The target was a nucleic acid-binding protein from Planctomycetia.

Target sequence: MLEKFRDDAVFADAHYWIAMLNPCDQWHQQVRIVSERLGKVTIVTTDEVLTEVLNAFSGYGKGPRNAVCGLLYRMRLNKSIVIVEQSRASFDFGLSLYDARNDKGYSLVDCISMNTMRRMVIQRILTADQHFAQEGFTVLIK

Starting minibinder: MDEDLTLGELFLLFFVLFFMDFKAYKKSNDDDDDNDADDELYKALKKEAEEDKEELFERLRRRR

This is the structural model for those sequences.
Amino acid sequence: MLEKFRDDAVFADAHYWIAMLNPCDQWHQQVRIVSERLGKVTIVTTDEVLTEVLNAFSGYGKGPRNAVCGLLYRMRLNKSIVIVEQSRASFDFGLSLYDARNDKGYSLVDCISMNTMRRMVIQRILTADQHFAQEGFTVLIK
Amino acid sequence: MDEDLTLGELFLLFFVLFFMDFKAYKKSNDDDDDNDADDELYKALKKEAEEDKEELFERLRRRR
């Protein structure tokens, strides 16, 4: 079961989604290029990542705020996208990693994402954030 | 159009749908959307979304 998704699954962090939706983002073109190169994959993300995405559009007014909600609802309906539900456990395990890596600049959401990737045996992540490389993951946006 | 999309095709689809939702709200609520930040976002999205819409339709047509 997990074997079939191991090579086809990638994790998408908030910077991927934000860069996709904003042509002025410094990573917009690179995330477009990487997305094309990867072909057919299962995308895994989390409620915590999507919280950051919604927050990023909070100050843009009614249009963008409505559009980002619409995107979220469409993500939920797409069979190639898995949204891992937030939980007390994801928070507590995230906090444990945050505390254990007190010499790193990892956000709590990064820690939750790292824990999710380990639990689901996902090696590749759509981010430019080298924190994930420090933890042994394959960072796809360069 | 619910078939197996590549990630590149999904990118195009989500980008176009995001713009169309934004555009729909801007038209129906013009007097409320005078924020300078969303005007710049809107212009950038519009320029790219028209090209992406044509590219997406072209790819989906070739699959048939």

Every structure and binding outcome here came from a prediction, and nothing was measured.

The first variant was L7A + D21T + N35S. In the binder's first helix, Leu7 lay against target Ser35, Leu38, Val41 and Ile43, and Asp21 formed a salt bridge with target Arg74, while loop residue Asn35 only grazed the target. Predicted binding was essentially unchanged, so the starting design remained the baseline. Thr21 lost the salt bridge and Ala7 fell short of Val41 and Ile43, but its backbone hydrogen bond to target Gly39 survived, which may have mattered more.

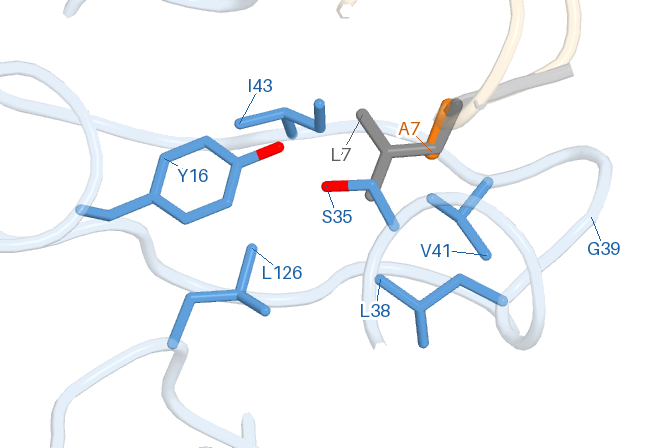
L7A beside target Ser35, Leu38, Val41 and Ile43, with the old side chain gray, the new one orange and target residues blue. Here and below, any dashes link polar atoms that lie close in one sampled model; the text counts only contacts that most of the models share.

F11M + F18Q changed two aromatics in the same helix. Phe11 had contacted target Met20, His28, Val31, Arg32 and Ser35, and Phe18 had sat among target Leu21, Phe57, Ala67 and Val68. The variant scored far below the baseline, with no reliable bound structure. Putting a polar glutamine into such a hydrophobic patch was a likely cost, though either substitution could have contributed.

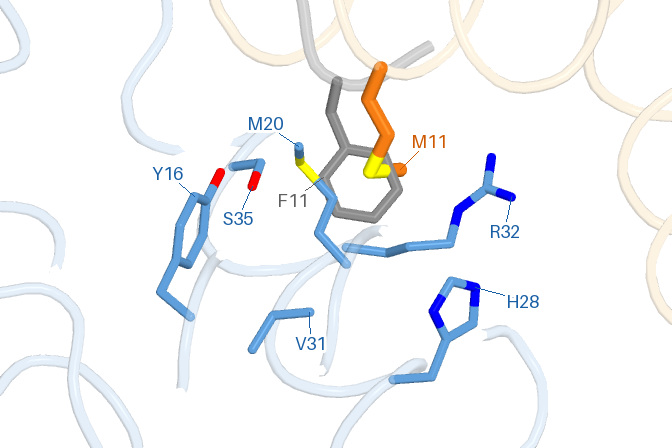
F11M with target Met20, His28, Val31 and Arg32.

In L5K + F11L + D21E, Phe11 was replaced along with Leu5, which brushed target Lys40, and Asp21, the partner of target Arg74. Predicted binding was greatly reduced. Lys5 and Glu21 kept their predecessors' contacts, whereas Leu11 gained target Tyr16 but lost His28, Val31 and Arg32. That made the missing ring the main suspect.

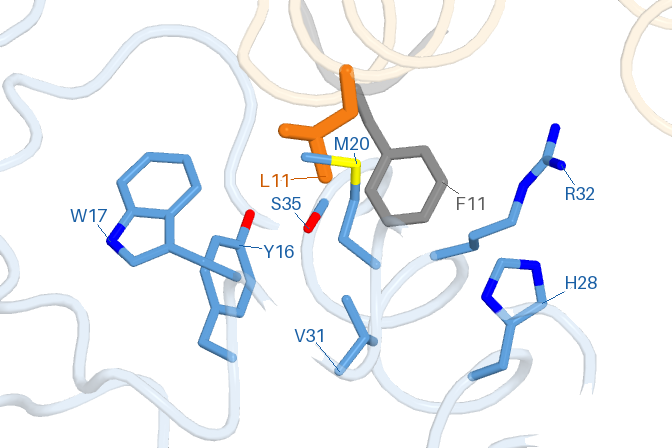
F11L with target Tyr16, Met20, His28 and Ser35.

L10I + F18V + F22V altered Leu10, which touched target Ile81, Phe18 in its hydrophobic patch, and Phe22, which rested on target Gly63 and Pro64. It scored far below the baseline and could not be placed with confidence. The valines probably left space unfilled, and three beta-branched residues may also have destabilized the helix.

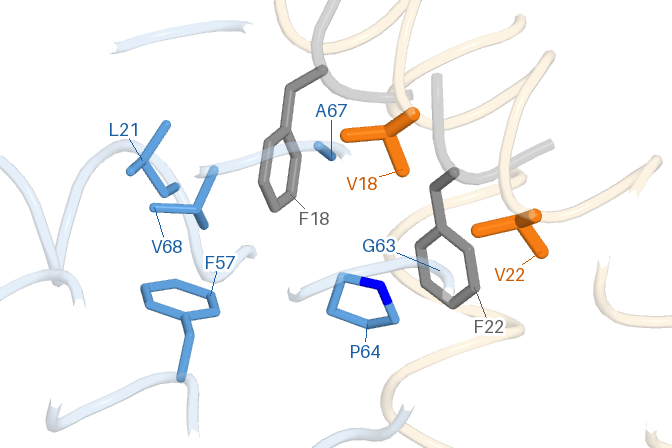
F18V and F22V with target Leu21, Phe57, Pro64 and Val68.

Next came L17E + L41D. Leu17 had leaned on target Arg74, and Leu41, in the binder's second helix, on target Asn22, Tyr60 and Pro64. Predicted binding was sharply reduced, and no dependable complex emerged. Glutamate near an arginine was chemically reasonable, so burying the charge of Asp41 seemed the likelier problem.

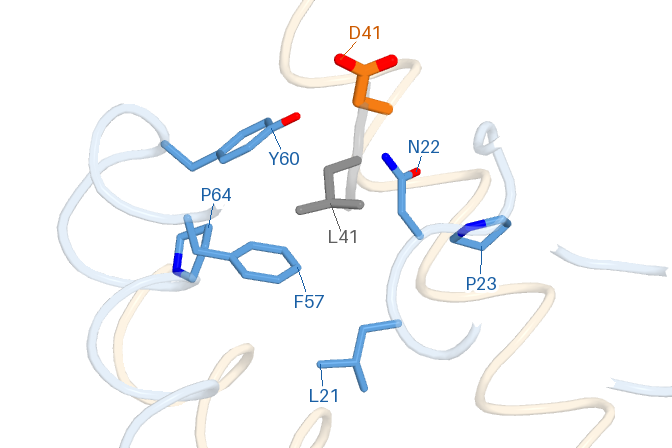
L41D, laid onto the earlier design's pose, with target Asn22, Tyr60 and Pro64.

F22L + E48Y replaced the ring over target Gly63 and Pro64, plus a second-helix glutamate that hydrogen-bonded to target His28 and paired with Arg32. The result scored far below the baseline. Leu22 kept the same partners, but Tyr48 contacted only target Pro23, and binder Tyr25 lost its hydrogen bond to target Asn66. Losing these polar interactions without replacement may have explained the drop.

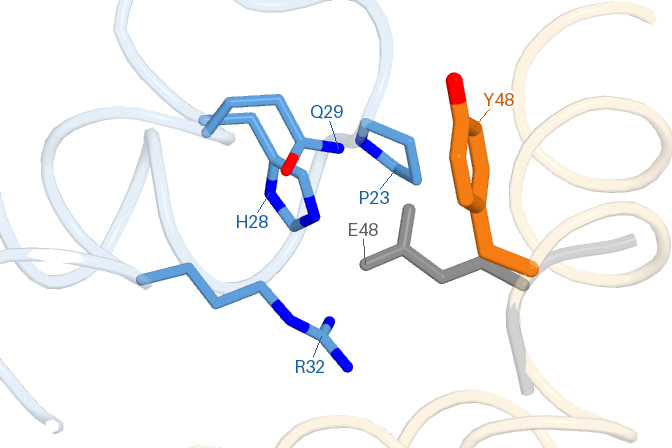
E48Y with target Pro23, His28 and Arg32.

D32L + L41V + E48R involved a loop aspartate paired with target Lys62, the leucine against target Tyr60 and Pro64, and the glutamate beside target Arg32. There was a large reduction in predicted binding, and the binder's placement became uncertain. Removing both acids, bringing an arginine toward Arg32 and shortening binder residue 41 were all plausible causes.

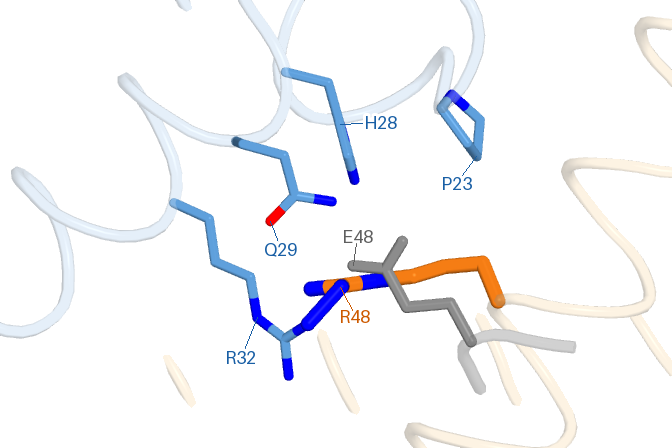
E48R with target His28, Gln29 and Arg32.

L5R + F15S + F18V changed the peripheral Leu5, then Phe15, which covered target Pro23 and His28, and Phe18 in its patch around target Phe57. This scored far below the baseline. Ser15 made no lasting contact, and Val18 touched target Leu21 and Leu71 but no longer Phe57, Ala67 or Val68. The small side chains probably buried too little of the target's surface.

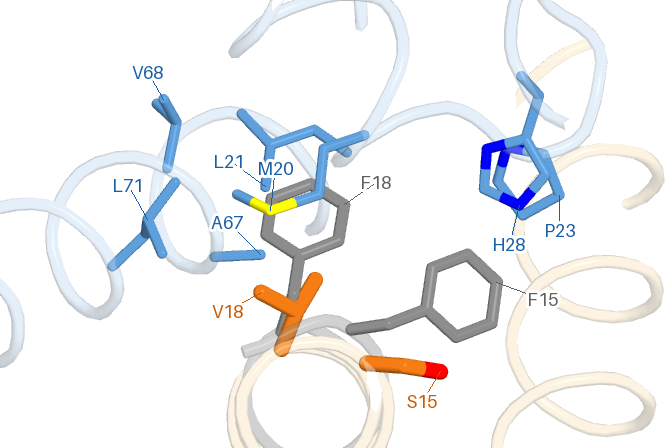
F18V and F15S with target Leu21, Pro23, His28 and Leu71.

D33E + A44L combined a loop position that had no stable contact with a second-helix alanine facing target Pro23. Predicted binding was reduced. Leu44 still met Pro23, but binder Leu41 lost target Asn22 and Tyr60, and binder Tyr25 lost its hydrogen bond to target Asn66. The extra bulk may have wedged the helix away.

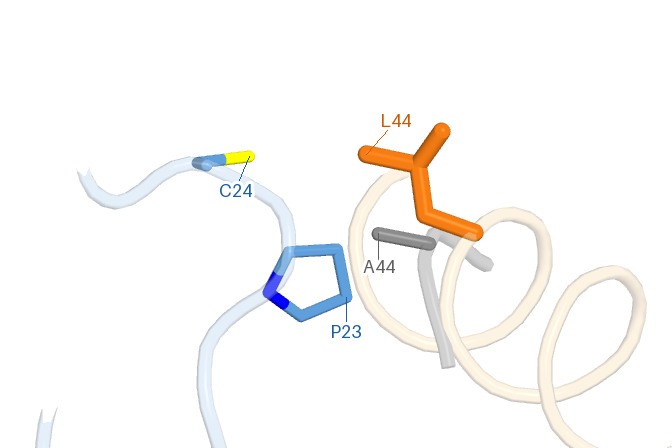
A44L with target Pro23 and Cys24.

In F14E + D38E, the outgoing first-helix Phe14 had contacted target Trp17, Leu71, Arg74, Met75 and Ile81, while second-helix Asp38 had scarcely reached target Tyr60 and Pro64. Predicted binding improved, and this became the baseline. Glu14 gave up much of the hydrophobic packing but kept Leu71 and formed a salt bridge with Arg74. Glu38, one methylene longer than aspartate, settled against Tyr60 and Pro64. Either gain could have offset the lost ring.

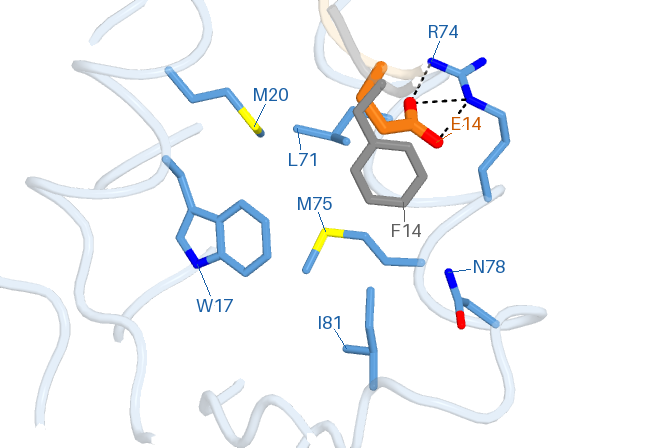
F14E with target Trp17, Leu71, Arg74 and Met75.

E14F + Y25W + D52Y was built on that design, in which Glu14 paired with target Arg74, Tyr25 touched target Lys62 and hydrogen-bonded to Asn66, and Asp52 paired with target Arg32. It scored above the baseline and replaced it, carrying Glu38 forward. The restored Phe14 contacted target Trp17, Met20, Leu71, Met75 and Ile81, and Trp25 lay on Asn66. In the second helix, Tyr52 rested against Arg32 and took over the hydrogen bond to target His28 from binder Glu48, which now touched only target Pro23. Having both Phe14 and Glu38 may have helped, but the new aromatics could equally have contributed.

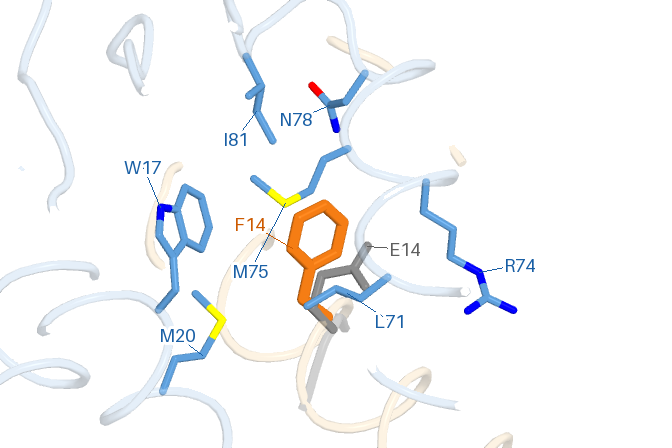
E14F with target Trp17, Met20, Leu71, Met75 and Ile81.

L7A + F22L trimmed the side chains that reached target Val41 and Ile43 and covered target Gly63 and Pro64. Predicted binding was about unchanged, and the baseline stayed. Ala7 retained its backbone hydrogen bond and Leu22 its packing partners. Leucine's adequacy here pointed toward E48Y in the earlier F22L + E48Y result, although the background had since changed.

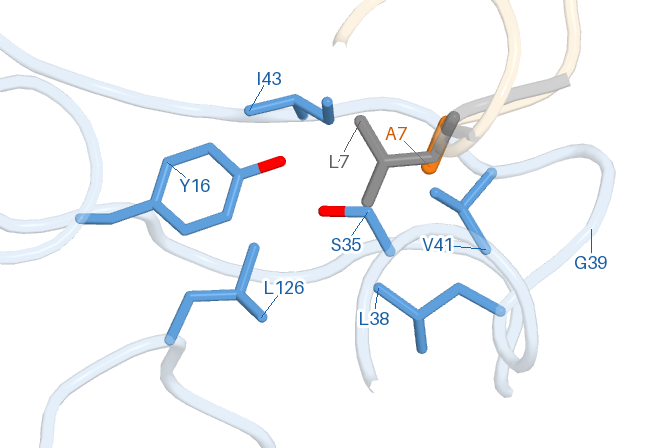
L7A with target Leu38, Gly39, Val41 and Ile43.

F15H + L17A + F22Q altered three first-helix residues, which had rested on target Pro23 and His28, on Arg74, and on Gly63 and Pro64, respectively. The variant scored below the baseline. His15 lost His28 but hydrogen-bonded to the backbone of target Met20, Ala17 still touched Arg74, and Gln22 added target Ala67. The contacts alone did not explain the decline, though burying more polar groups may have carried a desolvation cost.

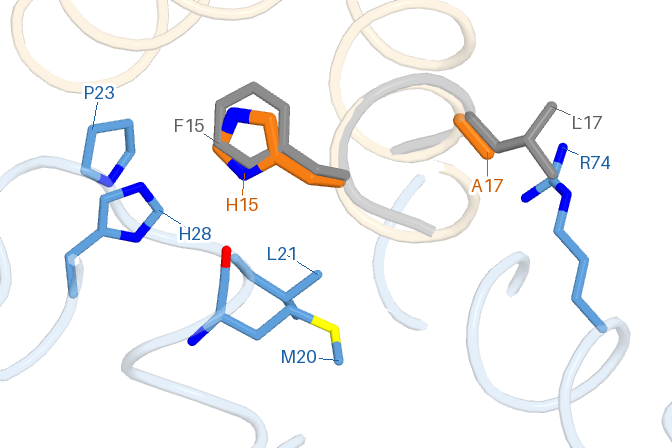
F15H and L17A with target Met20, Pro23, His28 and Arg74.

With L13Y + E48V, the old Leu13 had no persistent contact and Glu48 touched only target Pro23. The variant scored about level with the baseline and was not kept. Tyr13 stayed clear of the target, and Val48 just skimmed Pro23. Glu48 had probably become dispensable once binder Tyr52 engaged target His28 and Arg32.

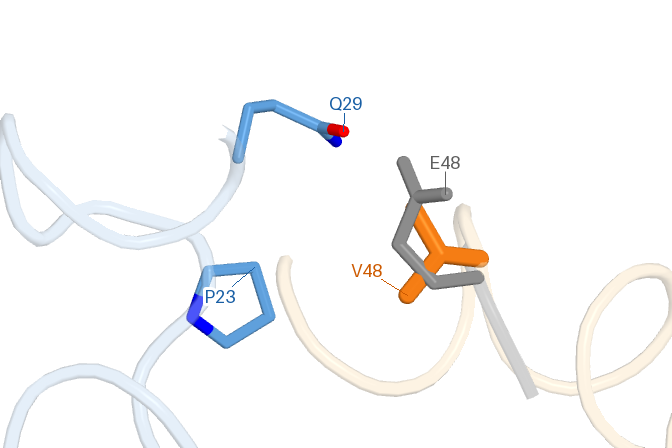
E48V with target Pro23 and Gln29.

A37P + K43E changed two second-helix residues, Ala37 against target Tyr60 and Lys43 with no regular partner. Predicted binding was roughly unchanged, leaving the baseline in place. Pro37 still met Tyr60, Glu43 found no partner, and binder Glu38 gained a hydrogen bond to the backbone of target Gly63. Proline was probably tolerated because it sat at the start of the helix.

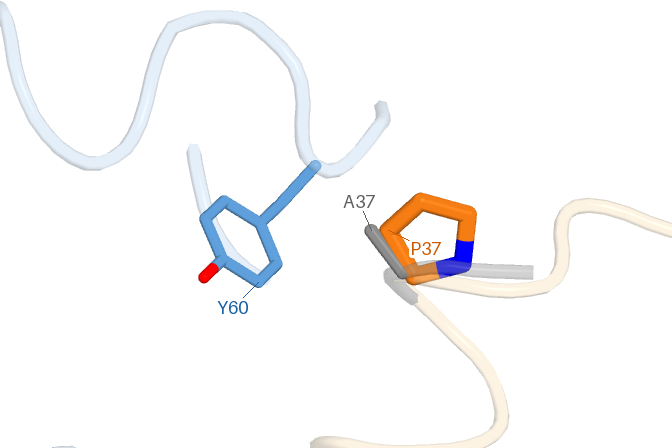
A37P with target Tyr60.

E3D + L7A + E51D shortened three side chains. Loop residue Glu3 had a salt bridge to target Lys79 and a backbone hydrogen bond to Ser80, Leu7 reached target Val41 and Ile43, and Glu51 grazed target Arg32. The variant scored on a par with the baseline, which was retained. Neither aspartate held a contact, and Ala7 again kept its backbone bond, suggesting that the lost interactions at this edge added little.

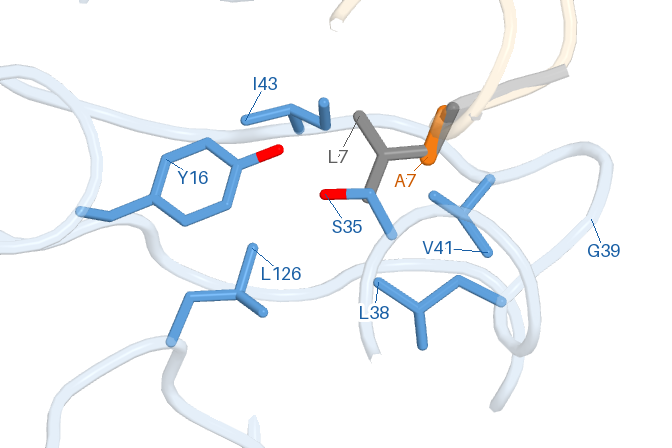
L7A with target Ser35, Leu38, Gly39 and Ile43.

G8N + W25L replaced a first-helix glycine, whose backbone hydrogen-bonded to that of target Ser35, and the tryptophan on target Asn66. Predicted binding was greatly reduced, with no trustworthy bound arrangement. A side chain at binder position 8 may have blocked the close approach of the backbones, but the loss of the Trp25 ring could not be excluded.

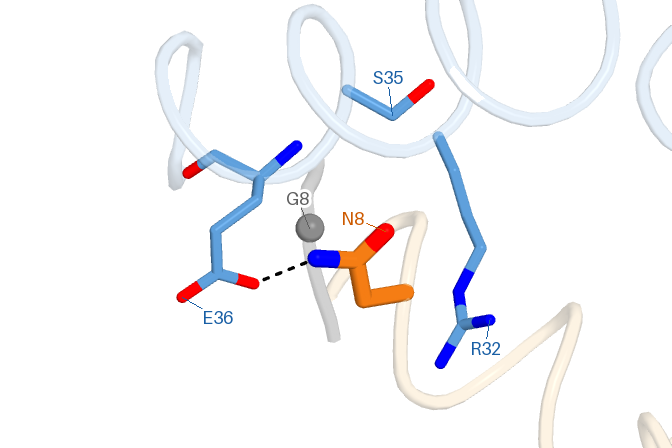
G8N with target Arg32, Ser35 and Glu36.

The best design was the one produced by E14F + Y25W + D52Y, which differed from the start by Y25W + D38E + D52Y. It scored far above the starting design and had a confidently predicted interface.

Final sequence: MDEDLTLGELFLLFFVLFFMDFKAWKKSNDDDDDNDAEDELYKALKKEAEEYKEELFERLRRRR

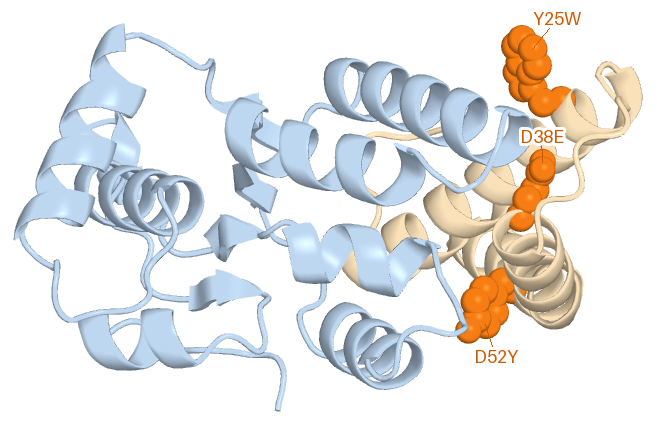
The final complex, with the target pale blue, the binder pale orange and the side chains of Y25W, D38E and D52Y as orange spheres.

Against this target, the predictions favored an aromatic face on the binder's first helix: Phe11 by target Met20 and Val31, Phe15 over target Pro23 and His28, and Phe18 by target Leu21 and Phe57. Binder position 14 held phenylalanine in the best design, although glutamate paired with target Arg74 was accommodated, and position 22 accepted leucine in the later background. On the second helix, they favored Leu41 and Glu38 against target Tyr60 and Pro64, a small residue at 44, and a partner for target His28 and Arg32, supplied by Glu48 or Tyr52. Binder Gly8 and an aromatic at 25 were best left in place, while positions 3, 7, 13, 37, 43 and 51 tolerated the substitutions tried.

The changes to avoid were smaller or polar residues at binder positions 11, 15 and 18, a charged or shorter residue at 41, and added bulk at 8 or 44. Since every variant combined substitutions, each of these preferences remained an inference.